Side-chain replacements in a nanobody against a Fusobacterium protein

A glutamate on one of the target's helices was the most distinctive residue of the site, drawing hydrogen bonds from a run of the starting nanobody's CDR2 residues. The target was a C-GCAxxG-C-C family protein from Fusobacterium sp., possibly a single domain of it. Nothing was tested at the bench: all structures and binding effects were computed.

Target: MNVKQEVQEVSVKKVIKDAEDLFGGFYCSEAVVSSIRSNFELDIPEEVIKMASGFPVGIGGAKCLCGAVSGGVLALGIFFGRSTPNDPKVKKLMELTKELHDWFKVANGKNSLCCRVLTREFDMIKAEHKEQCTLFTGLVAGKVAEIIIRELNLKNLDN

Starting nanobody: QVQLVESGGGLVQPGGSLRLSCVASGFTSDKYEMNWFRQAPGKEREFVAGVFSRSGSTYYADSVKGRFTVSRDDAKNTVYLQMNSLKPEDTGVYYCKRLESLSLSSLWGQGTQVTVSS

Predicted complex (target, then binder):
């Protein structure tokens, strides 16, 4: 079953800016999901955002797997996931999440998704970490939006 | 078209100084991270220094702390690397890299050569 409300056009730049603005009150994973939910006008319950709340700071502070990427995986799952055992459509979702995973390593320039590696040059409790997470939150939200636009044959308003 | 151009490299004696520039054009965001990396022949690129645009916070690889300083001129869209007390080990091609979310990628410059030899 598809999400209700068929959006035809989405601005990737707006998705990015909204995710960055939401970061602060939300953690990175929540901000990514929330920006995608609002910009694609999804009629889904807020419980989706709650599902993202455990991923921050590398899964509850364990410092490995970037919470922004985890939020991106959840957001892609909204569109391309399965809720029926054995439904083969999960194969496509796994391809898309691998695309996000591999792209993020290149895009961040540090070839890693692990918070320990991404922050090794500065203290994670300092302003540098918050600013890096803001950039990563926007970066991932934008890429997720691009993937969704491509897969659903929607239009990017920025073009 | 987005672009990063490094300049200011050259040949210098040990103990000398150089100031590198990285000029950014075509970018519209004031939210970014800029890094300097360097690469000696036959070696992998290594991190040198970085700056976050919103806080102005700078951070450095241990091998350059106290000798190198990053600064910015936002009016010129330029990030500088002041390199003092240069050592032969600092020899390499220096690259600037810019990360901003609106570009959905890191962008790298073409590099500028720094050679420190007596």
């Amino acid at each position: 079953m598809n999400v209700k409300q068929e959006v035809q056009e989405v601005s990737v730049k707006k998705v990015i800016k909204d995710a960055e603005d939401l970061f602060g009150g939300f953690y990175c994973s929540e901000a990514v999901v929330s920006s995608i939910r609002s910009n694609f006008e999804l009629d889904i319950p807020e419980e989706v955002i709650k599902m993202a709340s455990g991923f921050p700071v590398g899964i509850g502070g364990a410092k490995c797997l970037c919470g922004a990427v985890s939020g991106g995986v959840l957001a892609l799952g909204i569109f391309f996931g399965r809720s029926t055992p054995n439904d083969p459509k999960v194969k496509k979702l796994m391809e898309l999440t691998k695309e996000l995973h591999d792209w993020f390593k290149v895009a961040n320039g540090k070839n890693s998704l692990c918070c320990r590696v991404l922050t090794r040059e500065f203290d994670m409790i300092k302003a540098e970490h918050k600013e890096q997470c803001t950039l990563f939150t926007g970066l991932v939200a934008g890429k997720v939006a691009e993937i969704i636009i491509r897969e659903l044959n929607l239009k990017n308003l920025d073009n | 078209q987005v672009q990063l151009v490094e300049s200011g490299g050259g040949l210098v004696q040990p103990g000398g100084s150089l100031r590198l520039s990285c000029v950014a054009s075509g970018f519209t965001s004031d939210k970014y991270e800029m890094n300097w990396f360097r690469q000696a022949p036959g070696k992998e690129r290594e991190f040198v220094a970085g700056v976050f645009s919103r806080s102005g916070s700078t951070y450095y690889a241990d091998s350059v702390k106290g000798r190198f300083t990053v600064s910015r001129d936002d009016a010129k869209n330029t990030v500088y690397l002041q390199m003092n007390s240069l050592k032969p080990e600092d020899t390499g091609v220096y690259y600037c890299k810019r990360l901003e979310s609106l570009s959905l990628s890191s962008l790298w410059g073409q590099g500028t050569q720094v050679t420190v030899s007596s």

Numbering runs sequentially along each chain, without an antibody scheme. That glutamate was the target's Glu131. Nearby, the binder's Phe52 lay against the target's Phe122 and Leu135, while CDR3 reached Leu139 and Glu20. Each variant was built on, and compared with, the best design so far: the incumbent. Replacements always refer to the binder.

Variant 1. Aspartate in place of Tyr59 (CDR2) and asparagine in place of Ser101 (CDR3) were examined together. Predicted binding was greatly diminished, with no reliable pose. Tyr59 had rested on the target's Glu121 and Phe122, and Ser101 had hydrogen-bonded to its Glu20. Trading a ring for an acid beside a glutamate may have hurt, but the replacements could not be judged separately.

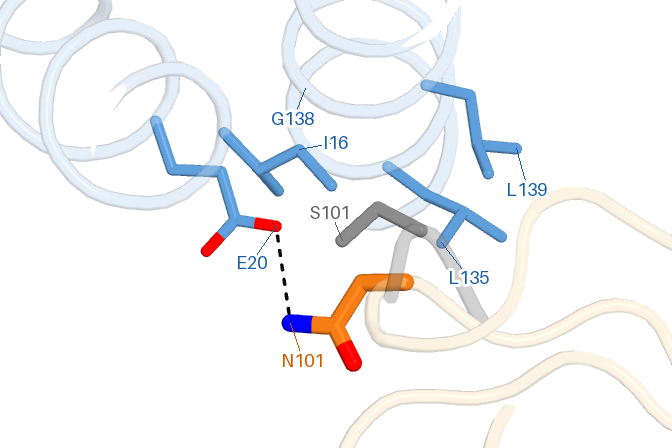
Asparagine (orange) in place of Ser101 (gray), with the target's Glu20, Gly138 and Leu139 among the residues in blue. These views use one predicted model apiece and draw its polar contacts as dashes; some don't hold up in repeat predictions, and the text doesn't count them.

Variant 2. This carried asparagine in place of Glu33 in CDR1. Predicted outcome: a large loss of affinity. Glu33 had formed a salt bridge with the target's Lys110, which a neutral amide cannot reproduce. No dependable pose emerged, suggesting that this charge pair helped anchor the nanobody.

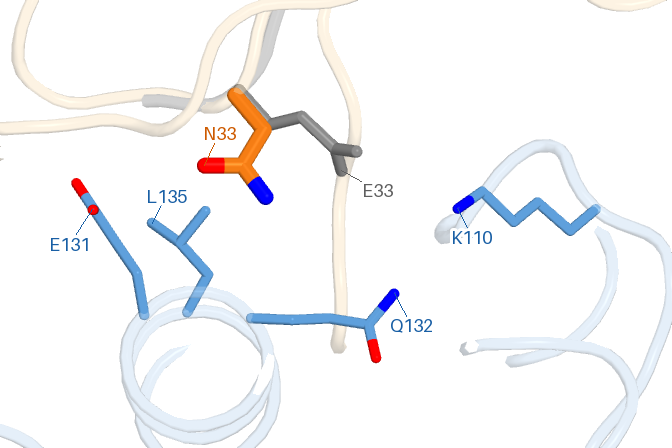
Asparagine in place of Glu33, overlaid on the earlier pose, near the target's Lys110.

Variant 3. With arginine in place of Ser105 in CDR3, binding was expected to strengthen. Both side chains only grazed the target's Ala107 and Leu139, and the binder's Ser53 lost a backbone hydrogen bond to Glu131, so the contacts did not explain the gain. This became the incumbent.

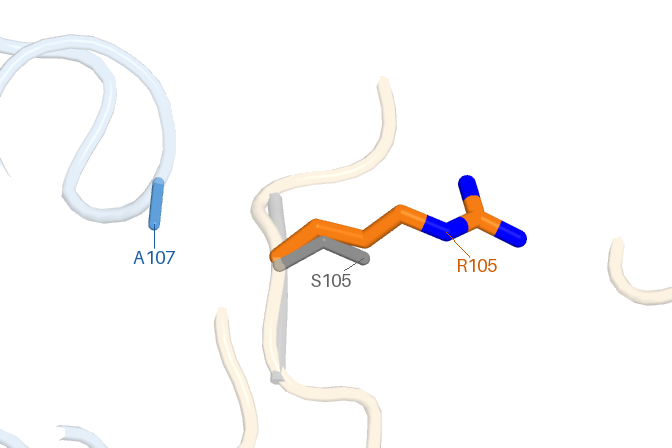
Arginine in place of Ser105, beside the target's Ala107.

Variant 4. Asparagine in place of Ser101 was examined with isoleucine in place of Leu102. Modelled binding was diminished. Asn101 kept the hydrogen bond to the target's Glu20 but shifted from Gly138 and Leu139 toward Ile16 and Leu135. Leu102 had lain against the target's Lys13 and Ile16, whereas isoleucine, branching nearer the backbone, only brushed Lys13. Either change could have been responsible.

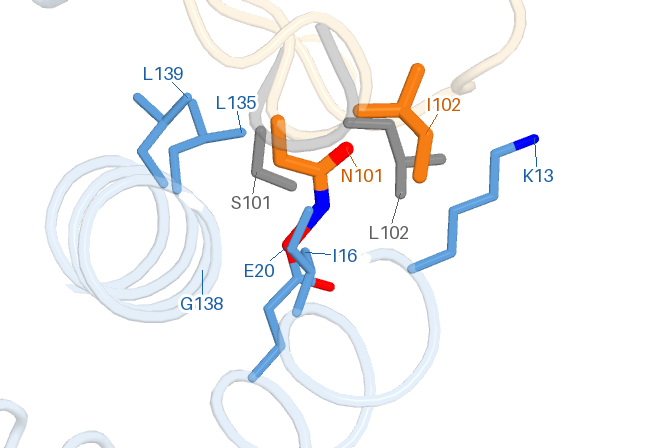
Asparagine and isoleucine in place of Ser101 and Leu102, with the target's Lys13, Ile16, Glu20 and Leu139.

Variant 5. This carried alanine in place of Ser106 in CDR3. Predicted outcome: essentially unchanged affinity. Hydrogen bonds to the backbone of the target's Ala107 and Gly109 went with the hydroxyl, but the backbone-to-backbone bond with Ala107 survived. The hydroxyl therefore seemed dispensable. The incumbent kept its serine.

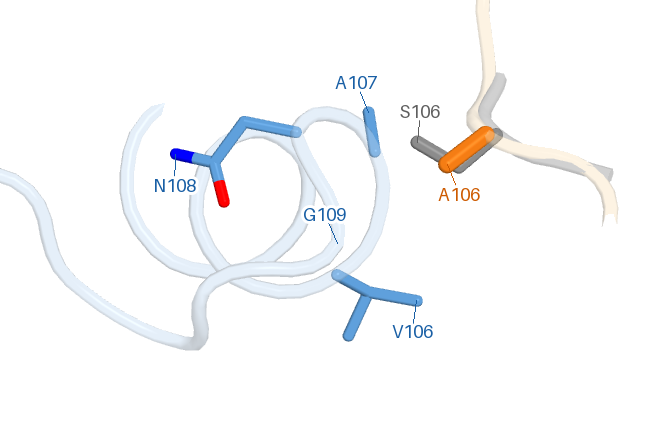
Alanine in place of Ser106, beside the target's Ala107 and Gly109.

Variant 6. With histidine in place of Phe52 and methionine in place of Ser101, binding was expected to weaken sharply, and no credible pose was found. Phe52 had nestled among the target's Phe122, Glu128, Glu131, Gln132 and Leu135. A smaller, polar ring may have filled that space poorly, but methionine also removed the hydroxyl facing Glu20, leaving the cause unresolved.

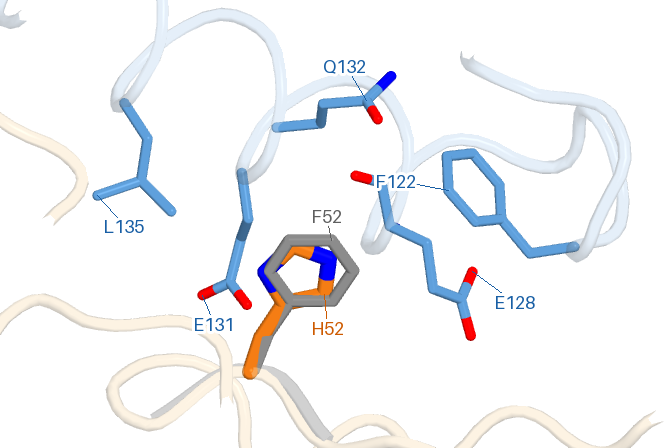
Histidine in place of Phe52, overlaid on the earlier pose, among the target's Phe122, Glu131 and Leu135.

Variant 7. Tyrosine in place of Ser106 was examined. Predicted binding was greatly diminished, and the pose became uncertain. Since alanine had been tolerated, size was the likely problem: a ring would be hard to fit where the binder's backbone paired with the target's Ala107.

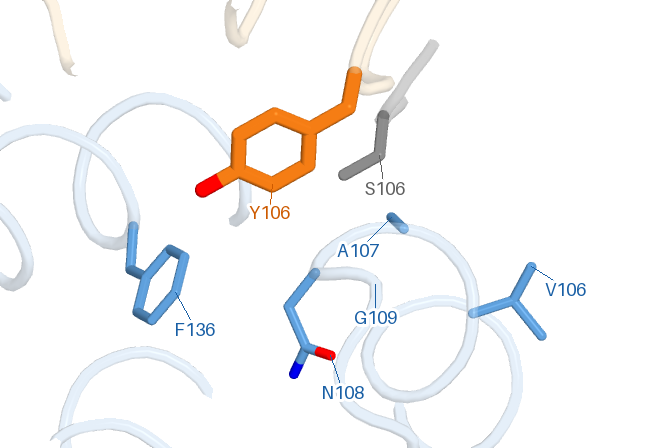
Tyrosine in place of Ser106, near the target's Ala107, Gly109 and Phe136.

Variant 8. This carried tryptophan in place of Tyr59. Predicted outcome: loss of affinity. Both rings lay against the target's Glu121, Phe122 and Glu128, so the contacts offered no clear explanation. The larger ring reached no new partner and may have fitted less well.

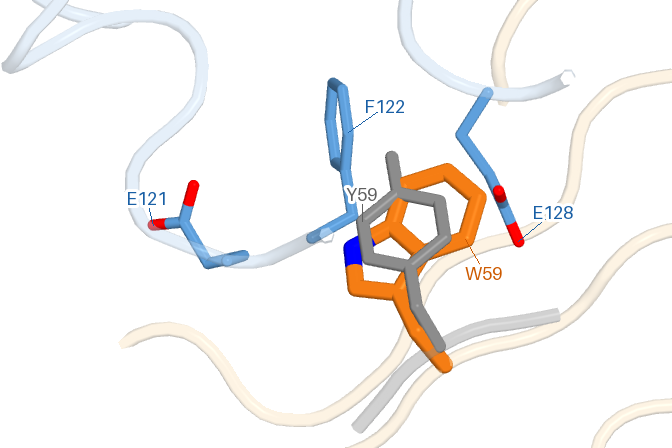
Tryptophan in place of Tyr59, with the target's Glu121, Phe122 and Glu128.

Variant 9. With arginine in place of Ser55 in CDR2, binding was expected to weaken sharply. Serine had hydrogen-bonded to the target's Glu131 through backbone and side chain. Arginine merely leaned against it, forming no salt bridge despite its opposite charge. The lost bonds probably outweighed a new contact between the binder's Leu104 and the target's Ile16.

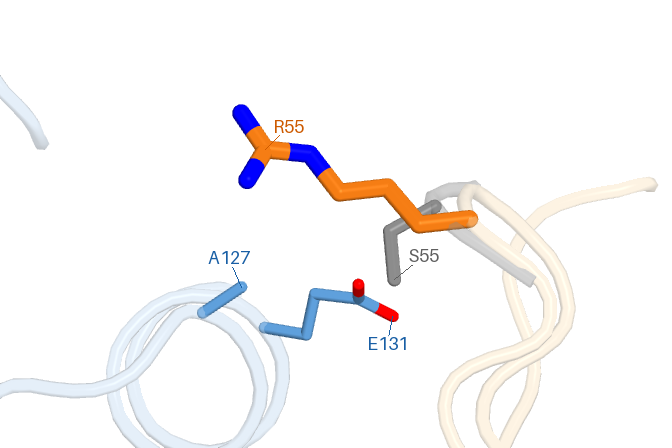
Arginine in place of Ser55, beside the target's Ala127 and Glu131.

Variant 10. Glutamate in place of Tyr59 was examined. Modelled binding was diminished. It still touched the target's Phe122 but lost Glu121 and Glu128, plausibly through like-charge repulsion and the missing ring. Together with the tryptophan result, this suggested that tyrosine suited the site in both shape and charge.

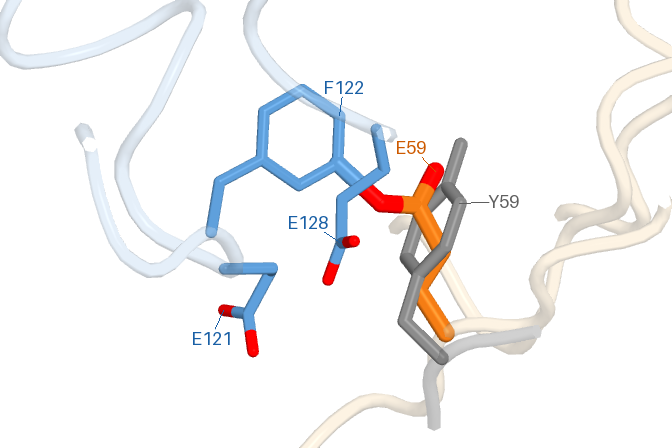
Glutamate in place of Tyr59, with the target's Glu121, Phe122 and Glu128.

Variant 11. This carried tyrosine in place of Ser101. Predicted outcome: a large loss of affinity, without a trustworthy pose. Serine had sat against the target's Gly138 and Leu139 while bonding to Glu20. Tyrosine also offers a hydroxyl, but on a ring probably too bulky for that space. The earlier variants enlarging this residue had also lost, though alongside other replacements.

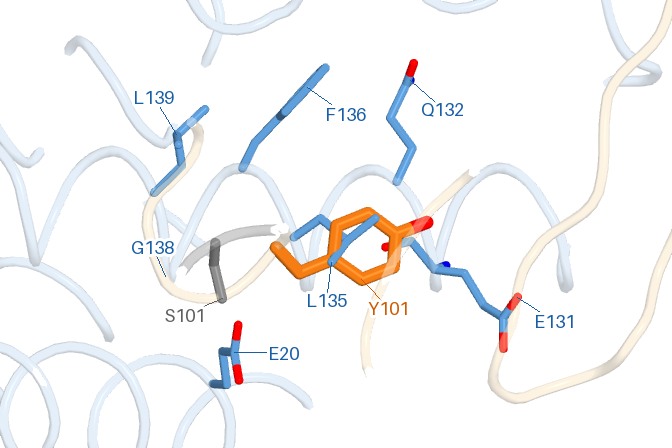
Tyrosine in place of Ser101, overlaid on the earlier pose, near the target's Glu20, Gly138 and Leu139.

Variant 12. With lysine in place of Leu99 in CDR3, binding was expected to weaken sharply, and the model settled on no convincing pose. Leucine had covered the target's Phe136 and Leu139. Burying a charge against such hydrophobic side chains was probably costly.

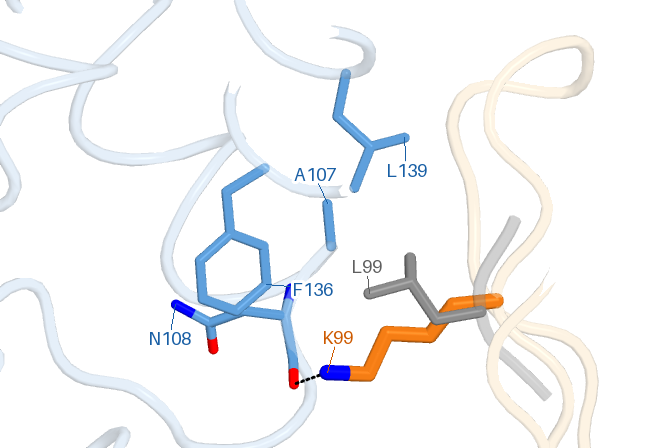
Lysine in place of Leu99, near the target's Phe136 and Leu139.

Variant 13. Leucine in place of Ser103 in CDR3 was examined. Predicted binding was enhanced. Neither residue touched the target consistently, although neighbouring Leu104 regained contact with the target's Ile16. The benefit may have been indirect, through the loop's shape. This became the incumbent, retaining Arg105.

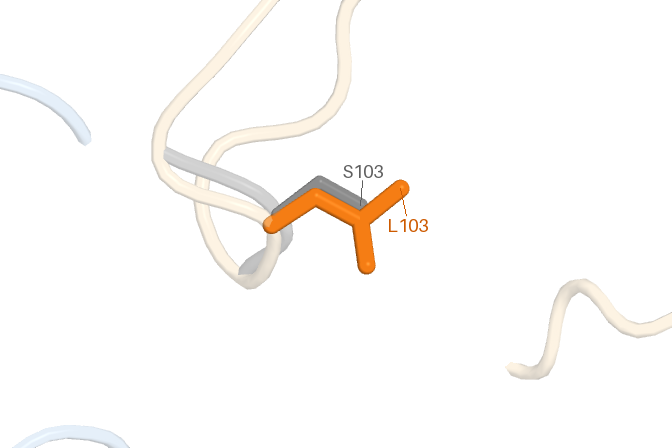
Leucine in place of Ser103, with no target residue near enough to draw.

Variant 14. This carried arginine in place of Lys31 (CDR1) and lysine in place of Arg54 (CDR2). Predicted outcome: gain of affinity. Lys31 had formed a salt bridge with the target's Glu20; Arg31 paired with Glu131 instead and lay along Thr134 and Leu135. Lys54 gave up arginine's backbone bond to Glu131 and scarcely touched it. The binder's Ser55 settled against that glutamate, while Leu104 left Ile16. Arg31's broader contact was a plausible cause, but neither replacement was tried alone. Both entered the incumbent.

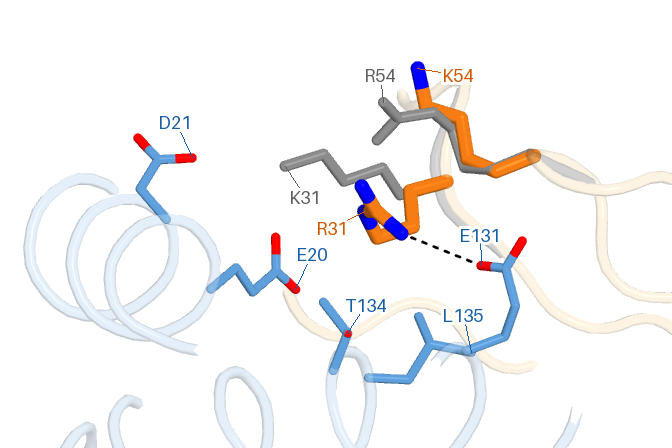
Arginine and lysine in place of Lys31 and Arg54, with the target's Glu20, Glu131, Thr134 and Leu135.

Variant 15. With histidine in place of Ser55, binding was expected to weaken. The ring touched the target's Ala127 and Glu131 but lost serine's hydrogen bonds to the latter, and the binder's Ser106 lost its bond to Gly109. As with arginine, extra bulk apparently could not substitute for a well-placed hydroxyl.

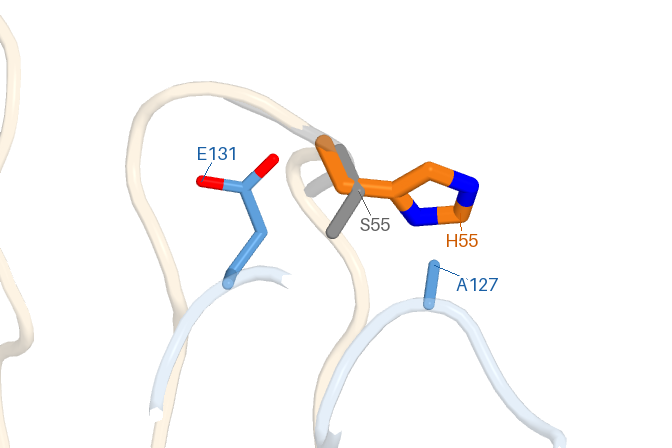
Histidine in place of Ser55, beside the target's Ala127 and Glu131.

Variant 14 was the best design overall, combining Arg31, Lys54, Leu103 and Arg105. Its modelled interface was confident, and its predicted binding far exceeded the start's.

Final nanobody: QVQLVESGGGLVQPGGSLRLSCVASGFTSDRYEMNWFRQAPGKEREFVAGVFSKSGSTYYADSVKGRFTVSRDDAKNTVYLQMNSLKPEDTGVYYCKRLESLLLRSLWGQGTQVTVSS

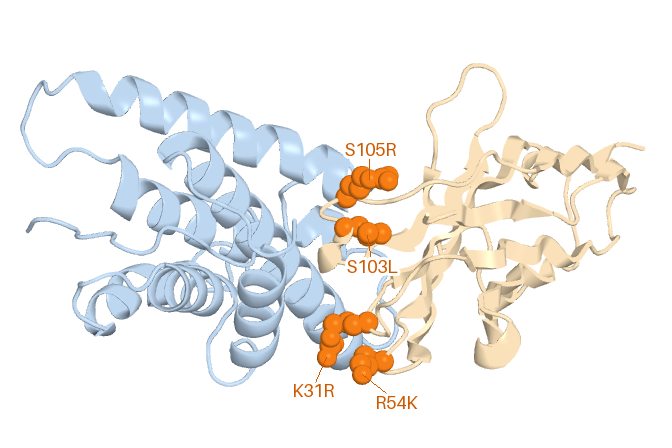
The final complex, target pale blue and binder pale orange, with side chains differing from the start as orange spheres.

The predictions favored a binder with an acid at position 33 facing the target's Lys110, serine at 55 bonding to Glu131, and hydrophobic leucine at 99 covering Phe136 and Leu139. They preferred tyrosine at 59 against Glu121 and Phe122, and small residues at 101, beside Glu20, and 106, against Ala107. Phe52 and Leu102 supplied nonpolar contact, though neither was replaced alone. Arg31 at Glu131 was favored in combination with Lys54, as were Leu103 and Arg105 despite little direct contact. The changes to avoid, by these predictions, were neutralizing position 33, putting a positive charge at 99, putting an acid or larger ring at 59, and adding bulk at 55, 101 or 106.